The surface this antibody Fv covers on its target, an MTH865-like family protein, brings together the first few residues of the chain, a stretch of strand and helix from the middle, and the C-terminal end. It mixes hydrophobic side chains with charged ones. All the structures and binding outcomes here are computed, and none comes from an experiment.

Target: MTVRDDIHGQIVAGLKGAKFPINTPEELLAAFPAGADTTCRSGDLAVTAGEAGKLLTAADFPFKDAKQVADTIVDRAGL

Starting Fv: VH: QVQLVQSGAEVRKPGASVKVSCKASGDNAKYSSISWVRQAPGQGLEWMGGIIMLLKKANYAQAFQGRVTITANESTSTAYMELSSLRSEDTAIYYCARKKKKRNAFAYWGAGTLVTVSS VL: DIQMTQSPSTLSASIGDRVTITCRASEGIDNELAWYQQKPGKAPKLLIYKASTLDSGAPSRFSGSGSGTDFTLTISSLQPDDFATYYCQQVWSLPYTFGGGTKLEIK

A model of the two together, with the target as the first chain:
Amino acid sequence: MTVRDDIHGQIVAGLKGAKFPINTPEELLAAFPAGADTTCRSGDLAVTAGEAGKLLTAADFPFKDAKQVADTIVDRAGL
Amino acid sequence: QVQLVQSGAEVRKPGASVKVSCKASGDNAKYSSISWVRQAPGQGLEWMGGIIMLLKKANYAQAFQGRVTITANESTSTAYMELSSLRSEDTAIYYCARKKKKRNAFAYWGAGTLVTVSS
Amino acid sequence: DIQMTQSPSTLSASIGDRVTITCRASEGIDNELAWYQQKPGKAPKLLIYKASTLDSGAPSRFSGSGSGTDFTLTISSLQPDDFATYYCQQVWSLPYTFGGGTKLEIK
Repeated sequence: MTVRDDIHGQIVAGLKGAKFPINTPEELLAAFPAGADTTCRSGDLAVTAGEAGKLLTAADFPFKDAKQVADTIVDRAGL
Repeated sequence: QVQLVQSGAEVRKPGASVKVSCKASGDNAKYSSISWVRQAPGQGLEWMGGIIMLLKKANYAQAFQGRVTITANESTSTAYMELSSLRSEDTAIYYCARKKKKRNAFAYWGAGTLVTVSS
Repeated sequence: DIQMTQSPSTLSASIGDRVTITCRASEGIDNELAWYQQKPGKAPKLLIYKASTLDSGAPSRFSGSGSGTDFTLTISSLQPDDFATYYCQQVWSLPYTFGGGTKLEIK
């Protein structure tokens, strides 16, 4: 599984119980199991949901599903 | 269109440090992960580490852990690689490289920065 | 770390020859392998990604095959421009390791 797929899959899994659409960054962070501290890993790379929020802008909201969130984050990370 | 522009050649004495820059340009420059790859004279390519520019999150090959530091200035879309405690064996060309996302391969390379370590 | 073993280290061939270079991964990497061409004094140039997909900037005489651990780069009819050093690289997991290279020389 590539680094991109590792991180993408963990974001989608972390949002499995979330109610969409998600309209704000605050709603998005609250949807993750440990909020901003929720961590995705691939080898030595570790990124928290709070850190990943730096990749998003207000214009990205609302998000319609977990896949759109994950796609946006990994694309903006350059993964 | 993506370009990676590297800083100029450097000469250092053993024990010193060197810092090489790599400026990414193009529409999505700030959304880069930049890798650093070195090549000693007559030798192969060696992946050193990389950084998620916007997060300033670096990762390193084990061989370079503790001697290399990779950083970024997101506002200028510039990555930096600093190598400390230089030895003559660190004489090499240092490249920065970036993946083309859907290809998962390093399609974009800087021209390289020669670092010469000599007494 | 995934080691990439590339063979041969040096290959002598004539214009018009079909040449084959191999790369073996120490563990499975699916199809996440890239091939690069490098000429002296120049940065590496991407030729093949995903083991078998030709990059838009690469000539059609280059092809790649393989999956899992065993991979092959083939040049169907060697041209003067093809005398260079070739590297494979796995892009499956960090660290993204390279093969040792194959120097292709004129016979």

H: and L: mark the antibody's heavy and light chains, each numbered sequentially, and residues without a prefix belong to the target. Each design is built on and compared with the best so far, called the reference, which at first is the starting Fv.

Is H:K56G worth making? H:Lys56 sits in CDR-H2 and has no lasting contact with the target.

Result: Probably, yes. A gain in binding is predicted, and this becomes the reference. Glycine makes no steady contact either, so the benefit may be indirect: its backbone freedom could help the loop position its neighbours.

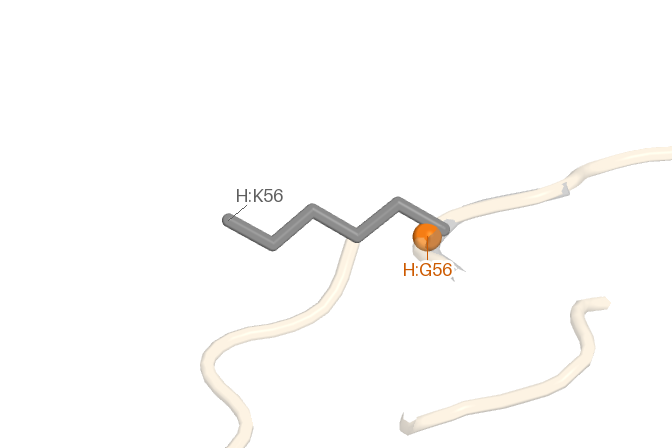
H:K56G, with no target residue near enough to draw; close-ups show the old side chain in gray, the new in orange and target residues in blue. Only one of the repeated predictions is pictured each time, with dashes for its possible hydrogen bonds; the discussion ignores those that don't recur across predictions.

How is binding affected by H:I52P? H:Ile52, also in CDR-H2, rests against Leu45 and Ala77.

Result: Very negatively, in the prediction, so the reference stays. The variant cannot be placed on the target with confidence. Proline probably gives up hydrophobic reach and may also distort the backbone.

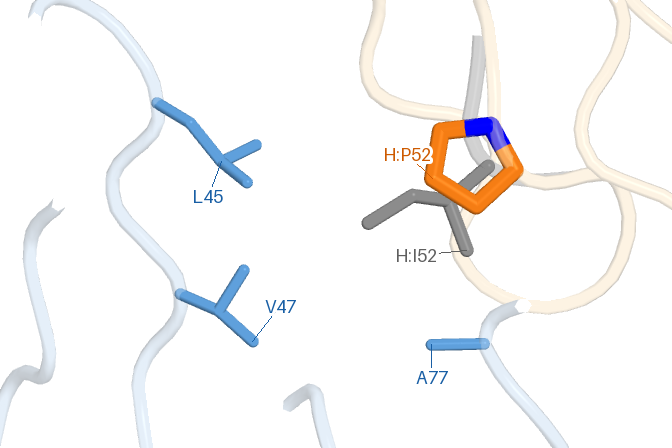
H:I52P laid onto the earlier design's pose, with Leu45, Val47 and Ala77.

Could H:K102R weaken the interaction? H:Lys102 in CDR-H3 lies near Arg4, another positive charge.

Result: Unlikely; predicted binding stays similar, and the edit is not kept. Arginine forms a salt bridge with Asp75 but remains close to Arg4, so attraction and repulsion may offset each other.

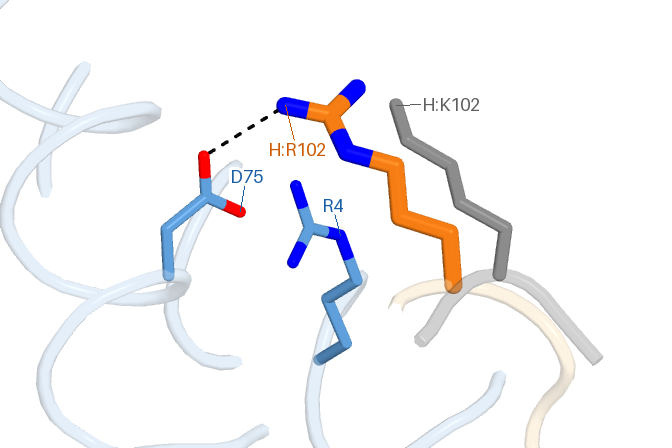
H:K102R with Arg4 and Asp75.

Is it worth combining H:I52L, L:V91Q and L:L94W? H:Ile52 contacts Leu45 and Ala77, while in CDR-L3, L:Val91 grazes Thr2 and L:Leu94 leans on Val3.

Result: Not for binding; little change is expected, and the reference stays. H:Leu52 keeps Leu45 and trades Ala77 for Leu79, L:Gln91 still only grazes Thr2, and L:Trp94 spans Val3 and Leu45. Elsewhere, H:Ser33 shifts its hydrogen bond from the backbone of Ala77 to that of Gly78, and H:Lys57 meets Leu45, while H:Leu55 loses Lys54 and L:Tyr96 loses Val3. Gains and losses seem to balance.

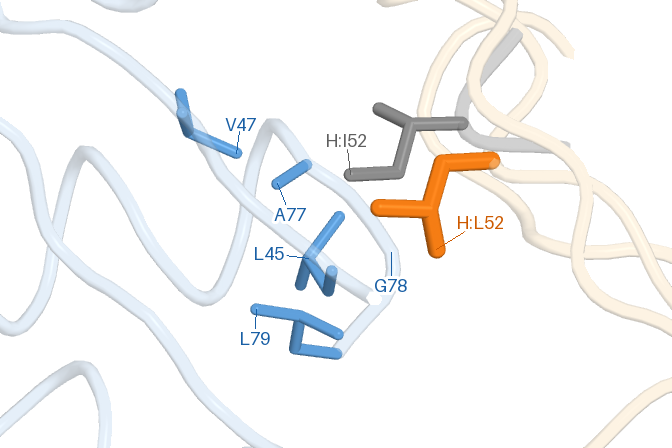
H:I52L with Leu45, Val47, Ala77, Gly78 and Leu79.

What does H:S32V do to binding? H:Ser32 in CDR-H1 brushes Arg76, Ala77 and Gly78.

Result: It is predicted to help, and this becomes the reference. Valine brushes the same residues, so the contacts don't explain the gain. A compact, branched hydrophobic side chain may steady the loop.

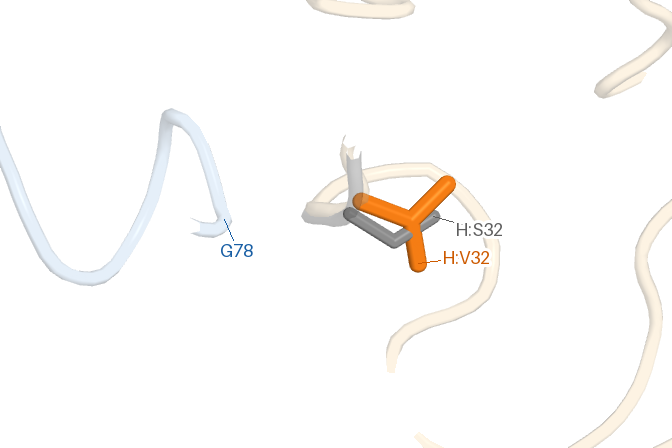
H:S32V with Gly78.

Could H:N104P loosen the complex? H:Asn104 in CDR-H3 makes slight contact with Thr2.

Result: Yes, binding is predicted to weaken, and the edit is dropped. Proline has no steady contact with the target. The lost touch is small, so a constrained loop backbone may be the larger cost.

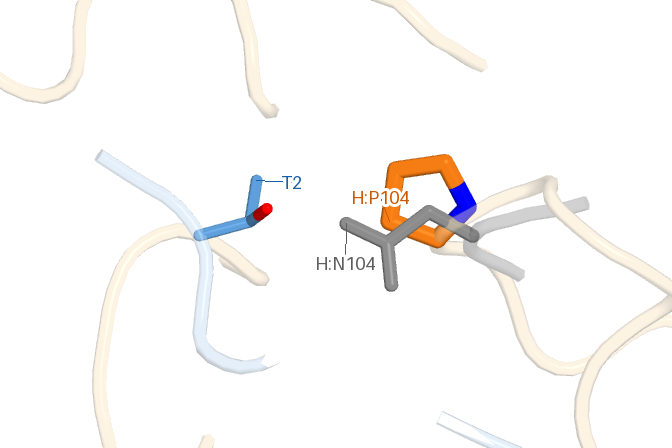
H:N104P with Thr2.

Are H:Y31R, H:V32A and H:L54P worth making together? H:Tyr31 lies against Arg76, H:Val32 skims Arg76 through Gly78, and H:Leu54 meets the target's Leu55.

Result: Probably not; predicted binding falls sharply, so none is kept. H:Arg31 still contacts Arg76 but now sets like charges together. H:Ala32 skims only Ala77, H:Pro54 retains the target's Leu55, and neighbouring H:Leu55 loses Lys54. Repulsion and a reshaped CDR-H2 are both plausible causes, but this design cannot separate them.

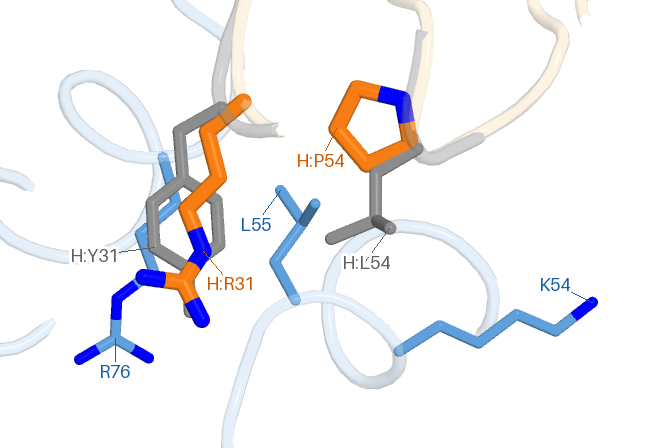
H:Y31R and H:L54P with the target's Lys54, Leu55 and Arg76.

How do H:N28D, H:L55I and H:K102R together affect binding? In this reference, neither H:Asn28 in CDR-H1 nor H:Lys102 holds a steady contact, while H:Leu55 covers the target's Val47, Lys54 and Leu55.

Result: Positively, by prediction, and all three enter the new reference. H:Ile55 keeps the old contacts and adds Glu51, H:Arg102 forms a salt bridge with Asp75, and H:Asp28 has no steady partner. A closer fit and the charge pair could both help, but no edit can take the credit alone. H:K102R by itself made little difference earlier.

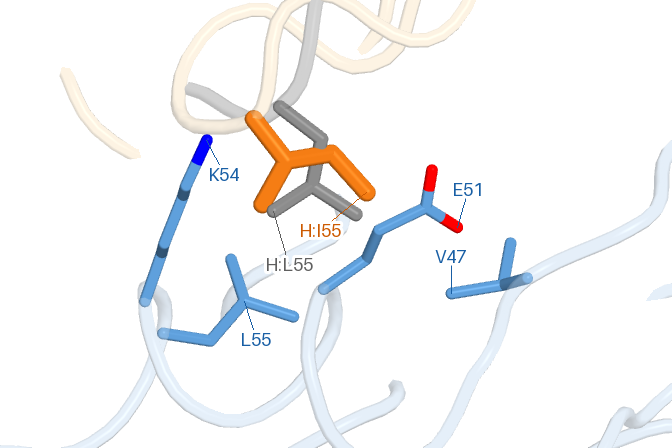
H:L55I with the target's Val47, Glu51, Lys54 and Leu55.

Could H:N104P weaken binding in this updated reference? H:Asn104 still just reaches Thr2.

Result: Yes, a loss is again predicted, and asparagine stays. The touch on Thr2 disappears as before. The same outcome in both backgrounds suggests that proline suits this part of CDR-H3 poorly.

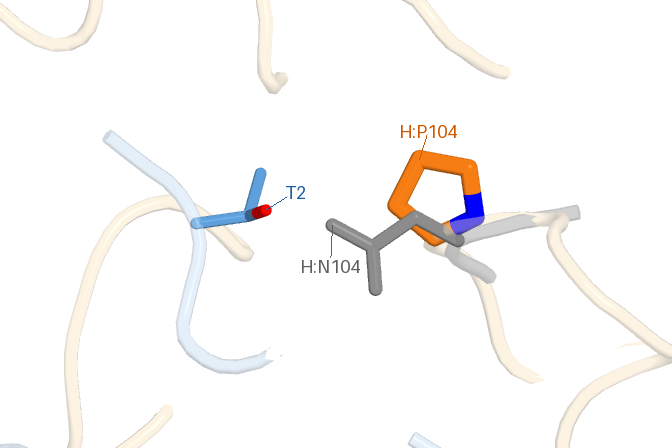
H:N104P with Thr2.

Is H:A29V worth a try? H:Ala29 in CDR-H1 has no stable contact with the target.

Result: Not for binding; the prediction is about the same, and the reference stands. Valine finds no partner either, which may be why its bulk adds nothing. H:Ile55 loses its contact with Val47, at no evident cost.

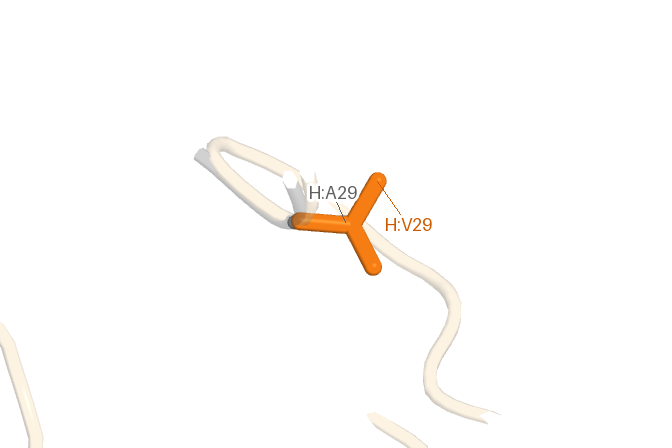
H:A29V, with no target residue near enough to draw.

How does binding respond to H:V32S, H:I55L and H:K101P? The first two restore starting residues. H:Val32 skims Arg76 through Gly78, H:Ile55 covers the target's Val47, Glu51, Lys54 and Leu55, and H:Lys101 in CDR-H3 has no steady contact in this reference.

Result: Predicted binding drops steeply, and the edits are discarded. H:Pro101 and H:Ser33 gain contact with Gly78, but H:Ser33 loses its hydrogen bond to Ala77 and H:Ser32 skims only Ala77. H:Leu55 and H:Lys57 both stop nestling against Glu51. Undoing the helpful valine probably contributes, though each edit's share is unknown.

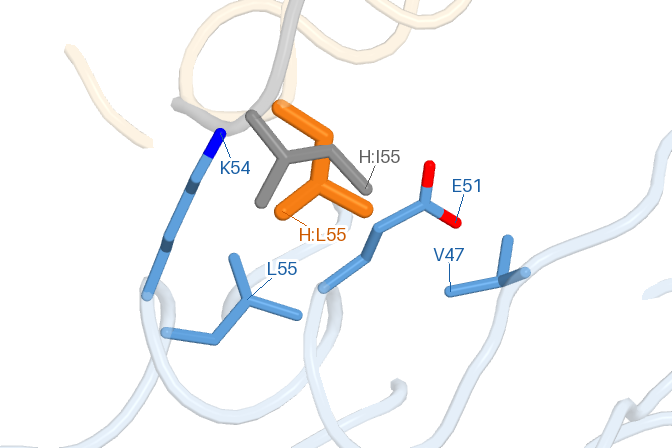
H:I55L with the target's Val47, Glu51, Lys54 and Leu55.

Could H:K100R weaken the interaction? H:Lys100 in CDR-H3 does not consistently touch the target.

Result: Unlikely; modelled binding stays similar, and lysine remains. Arginine keeps the charge and likewise finds no partner, so the target probably sees little difference.

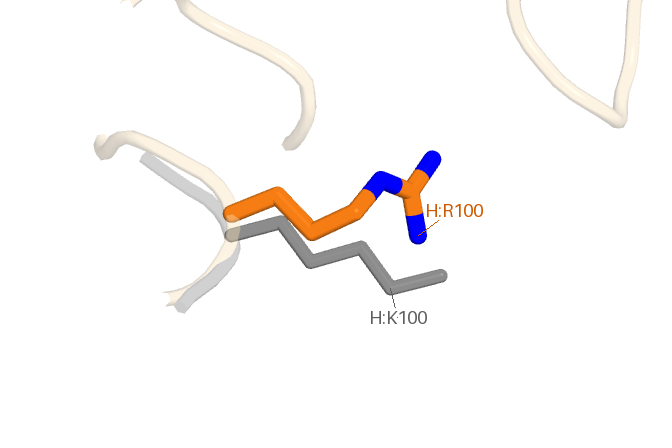
H:K100R, with no target residue near enough to draw.

Would H:I52T be worthwhile? H:Ile52 still sits against Leu45 and Ala77.

Result: Probably not; a large fall in binding is predicted, and the reference is unchanged. No reliable bound arrangement emerges. Threonine is branched like isoleucine but shorter and polar, which suggests that this spot needs enough hydrophobic bulk.

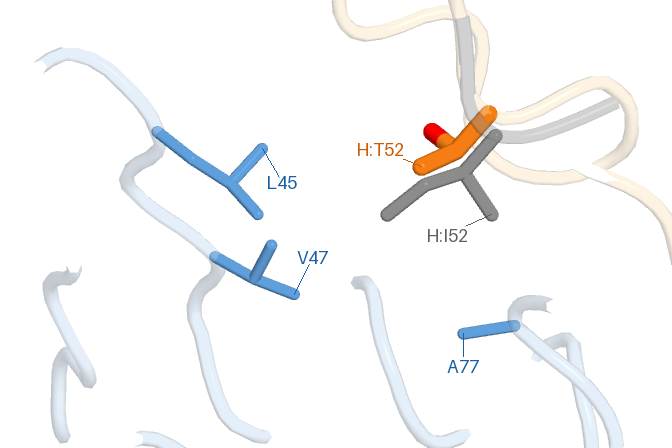
H:I52T laid onto the earlier design's pose, with Leu45, Val47 and Ala77.

How is binding affected by H:V32W? H:Val32 lightly touches Arg76, Ala77 and Gly78.

Result: Negatively, according to the prediction, so valine stays. Despite its size, tryptophan grazes only Ala77. Its rings may be too large for the loop to hold comfortably, so hydrophobicity alone does not seem enough here.

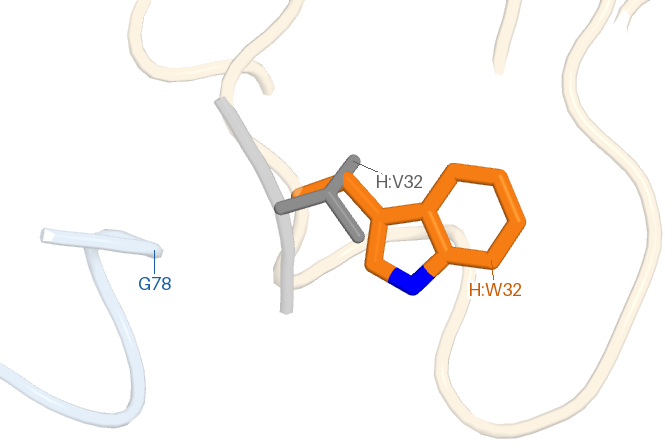
H:V32W with Gly78.

Could L:W92G cost any binding? In the reference, L:Trp92 in CDR-L3 lies across Met1 and Thr2.

Result: Unlikely; predicted binding holds about level, and the edit is not adopted. The backbone of L:Gly92 hydrogen bonds to that of Val3, and L:Asp30 gains a hydrogen bond to the backbone of Met1. These may make up for the missing rings.

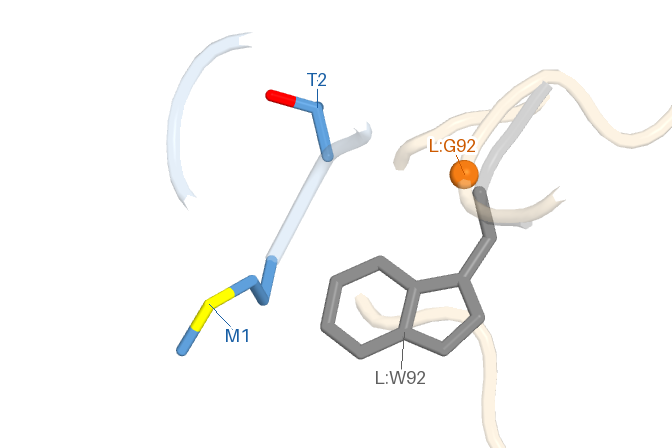
L:W92G with Met1 and Thr2.

Is the combination of H:I52Y, H:L54F and H:I55T worth it? H:Ile52 contacts Leu45 and Ala77, H:Leu54 meets the target's Leu55, and H:Ile55 covers the target's Val47, Glu51, Lys54 and Leu55.

Result: Probably not; binding is predicted to be far weaker, and the reference stays. The variant's position on the target is too uncertain to read contacts from. Aromatic rings may crowd the patch while threonine covers it less well, but the effects cannot be separated.

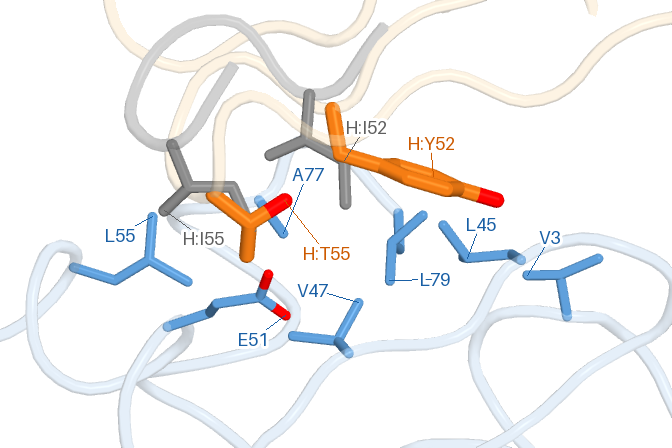
H:I55T and H:I52Y laid onto the earlier design's pose, with the target's Val3, Leu45, Val47, Glu51, Leu55, Ala77 and Leu79.

The best design overall carries H:N28D, H:S32V, H:L55I, H:K56G and H:K102R, with the light chain unchanged. It is predicted to bind far better than the start, and its interface is modelled with confidence.

Final Fv: VH: QVQLVQSGAEVRKPGASVKVSCKASGDDAKYVSISWVRQAPGQGLEWMGGIIMLIGKANYAQAFQGRVTITANESTSTAYMELSSLRSEDTAIYYCARKKKRRNAFAYWGAGTLVTVSS VL: DIQMTQSPSTLSASIGDRVTITCRASEGIDNELAWYQQKPGKAPKLLIYKASTLDSGAPSRFSGSGSGTDFTLTISSLQPDDFATYYCQQVWSLPYTFGGGTKLEIK

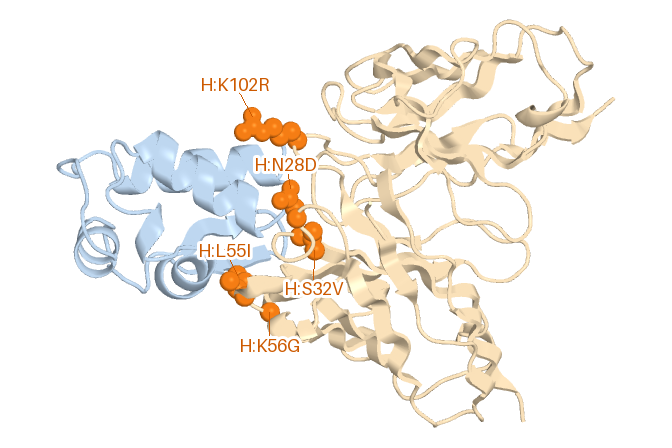
The final complex, with the target in pale blue, the binder in pale orange and side chains that differ from the start as orange spheres.

So what does this target want? Above all, the predictions favor aliphatic CDR-H2 side chains over the target's Leu45, Val47, Leu55 and Ala77. The best design uses H:Ile52, H:Leu54 and H:Ile55, with leucine tolerated at H:52 in one combination. The preferences for glycine at H:56 and valine at H:32 suggest that loop shape matters too.

Around that patch, the favored design pairs H:Lys57 with Glu51 and H:Arg102 with Asp75. H:Ser33 and H:Lys57 hydrogen bond to the backbones of Ala77 and Ala46, H:Tyr31 rests on Arg76, and H:Asn59 meets Asp44 and Leu45. The light chain holds the N-terminus, with L:Leu94 and L:Tyr96 on Val3 and L:Glu32 on Thr2, while L:Trp92 on Met1 and Thr2 appears replaceable.

The predictions argue against proline or threonine at H:52, tryptophan at H:32 and proline at H:104. They also suggest caution with a positive charge facing Arg76, prolines at H:54 or H:101, and aromatic or polar replacements in the CDR-H2 patch's H:52, H:54 and H:55 trio, although those designs each changed several residues at once.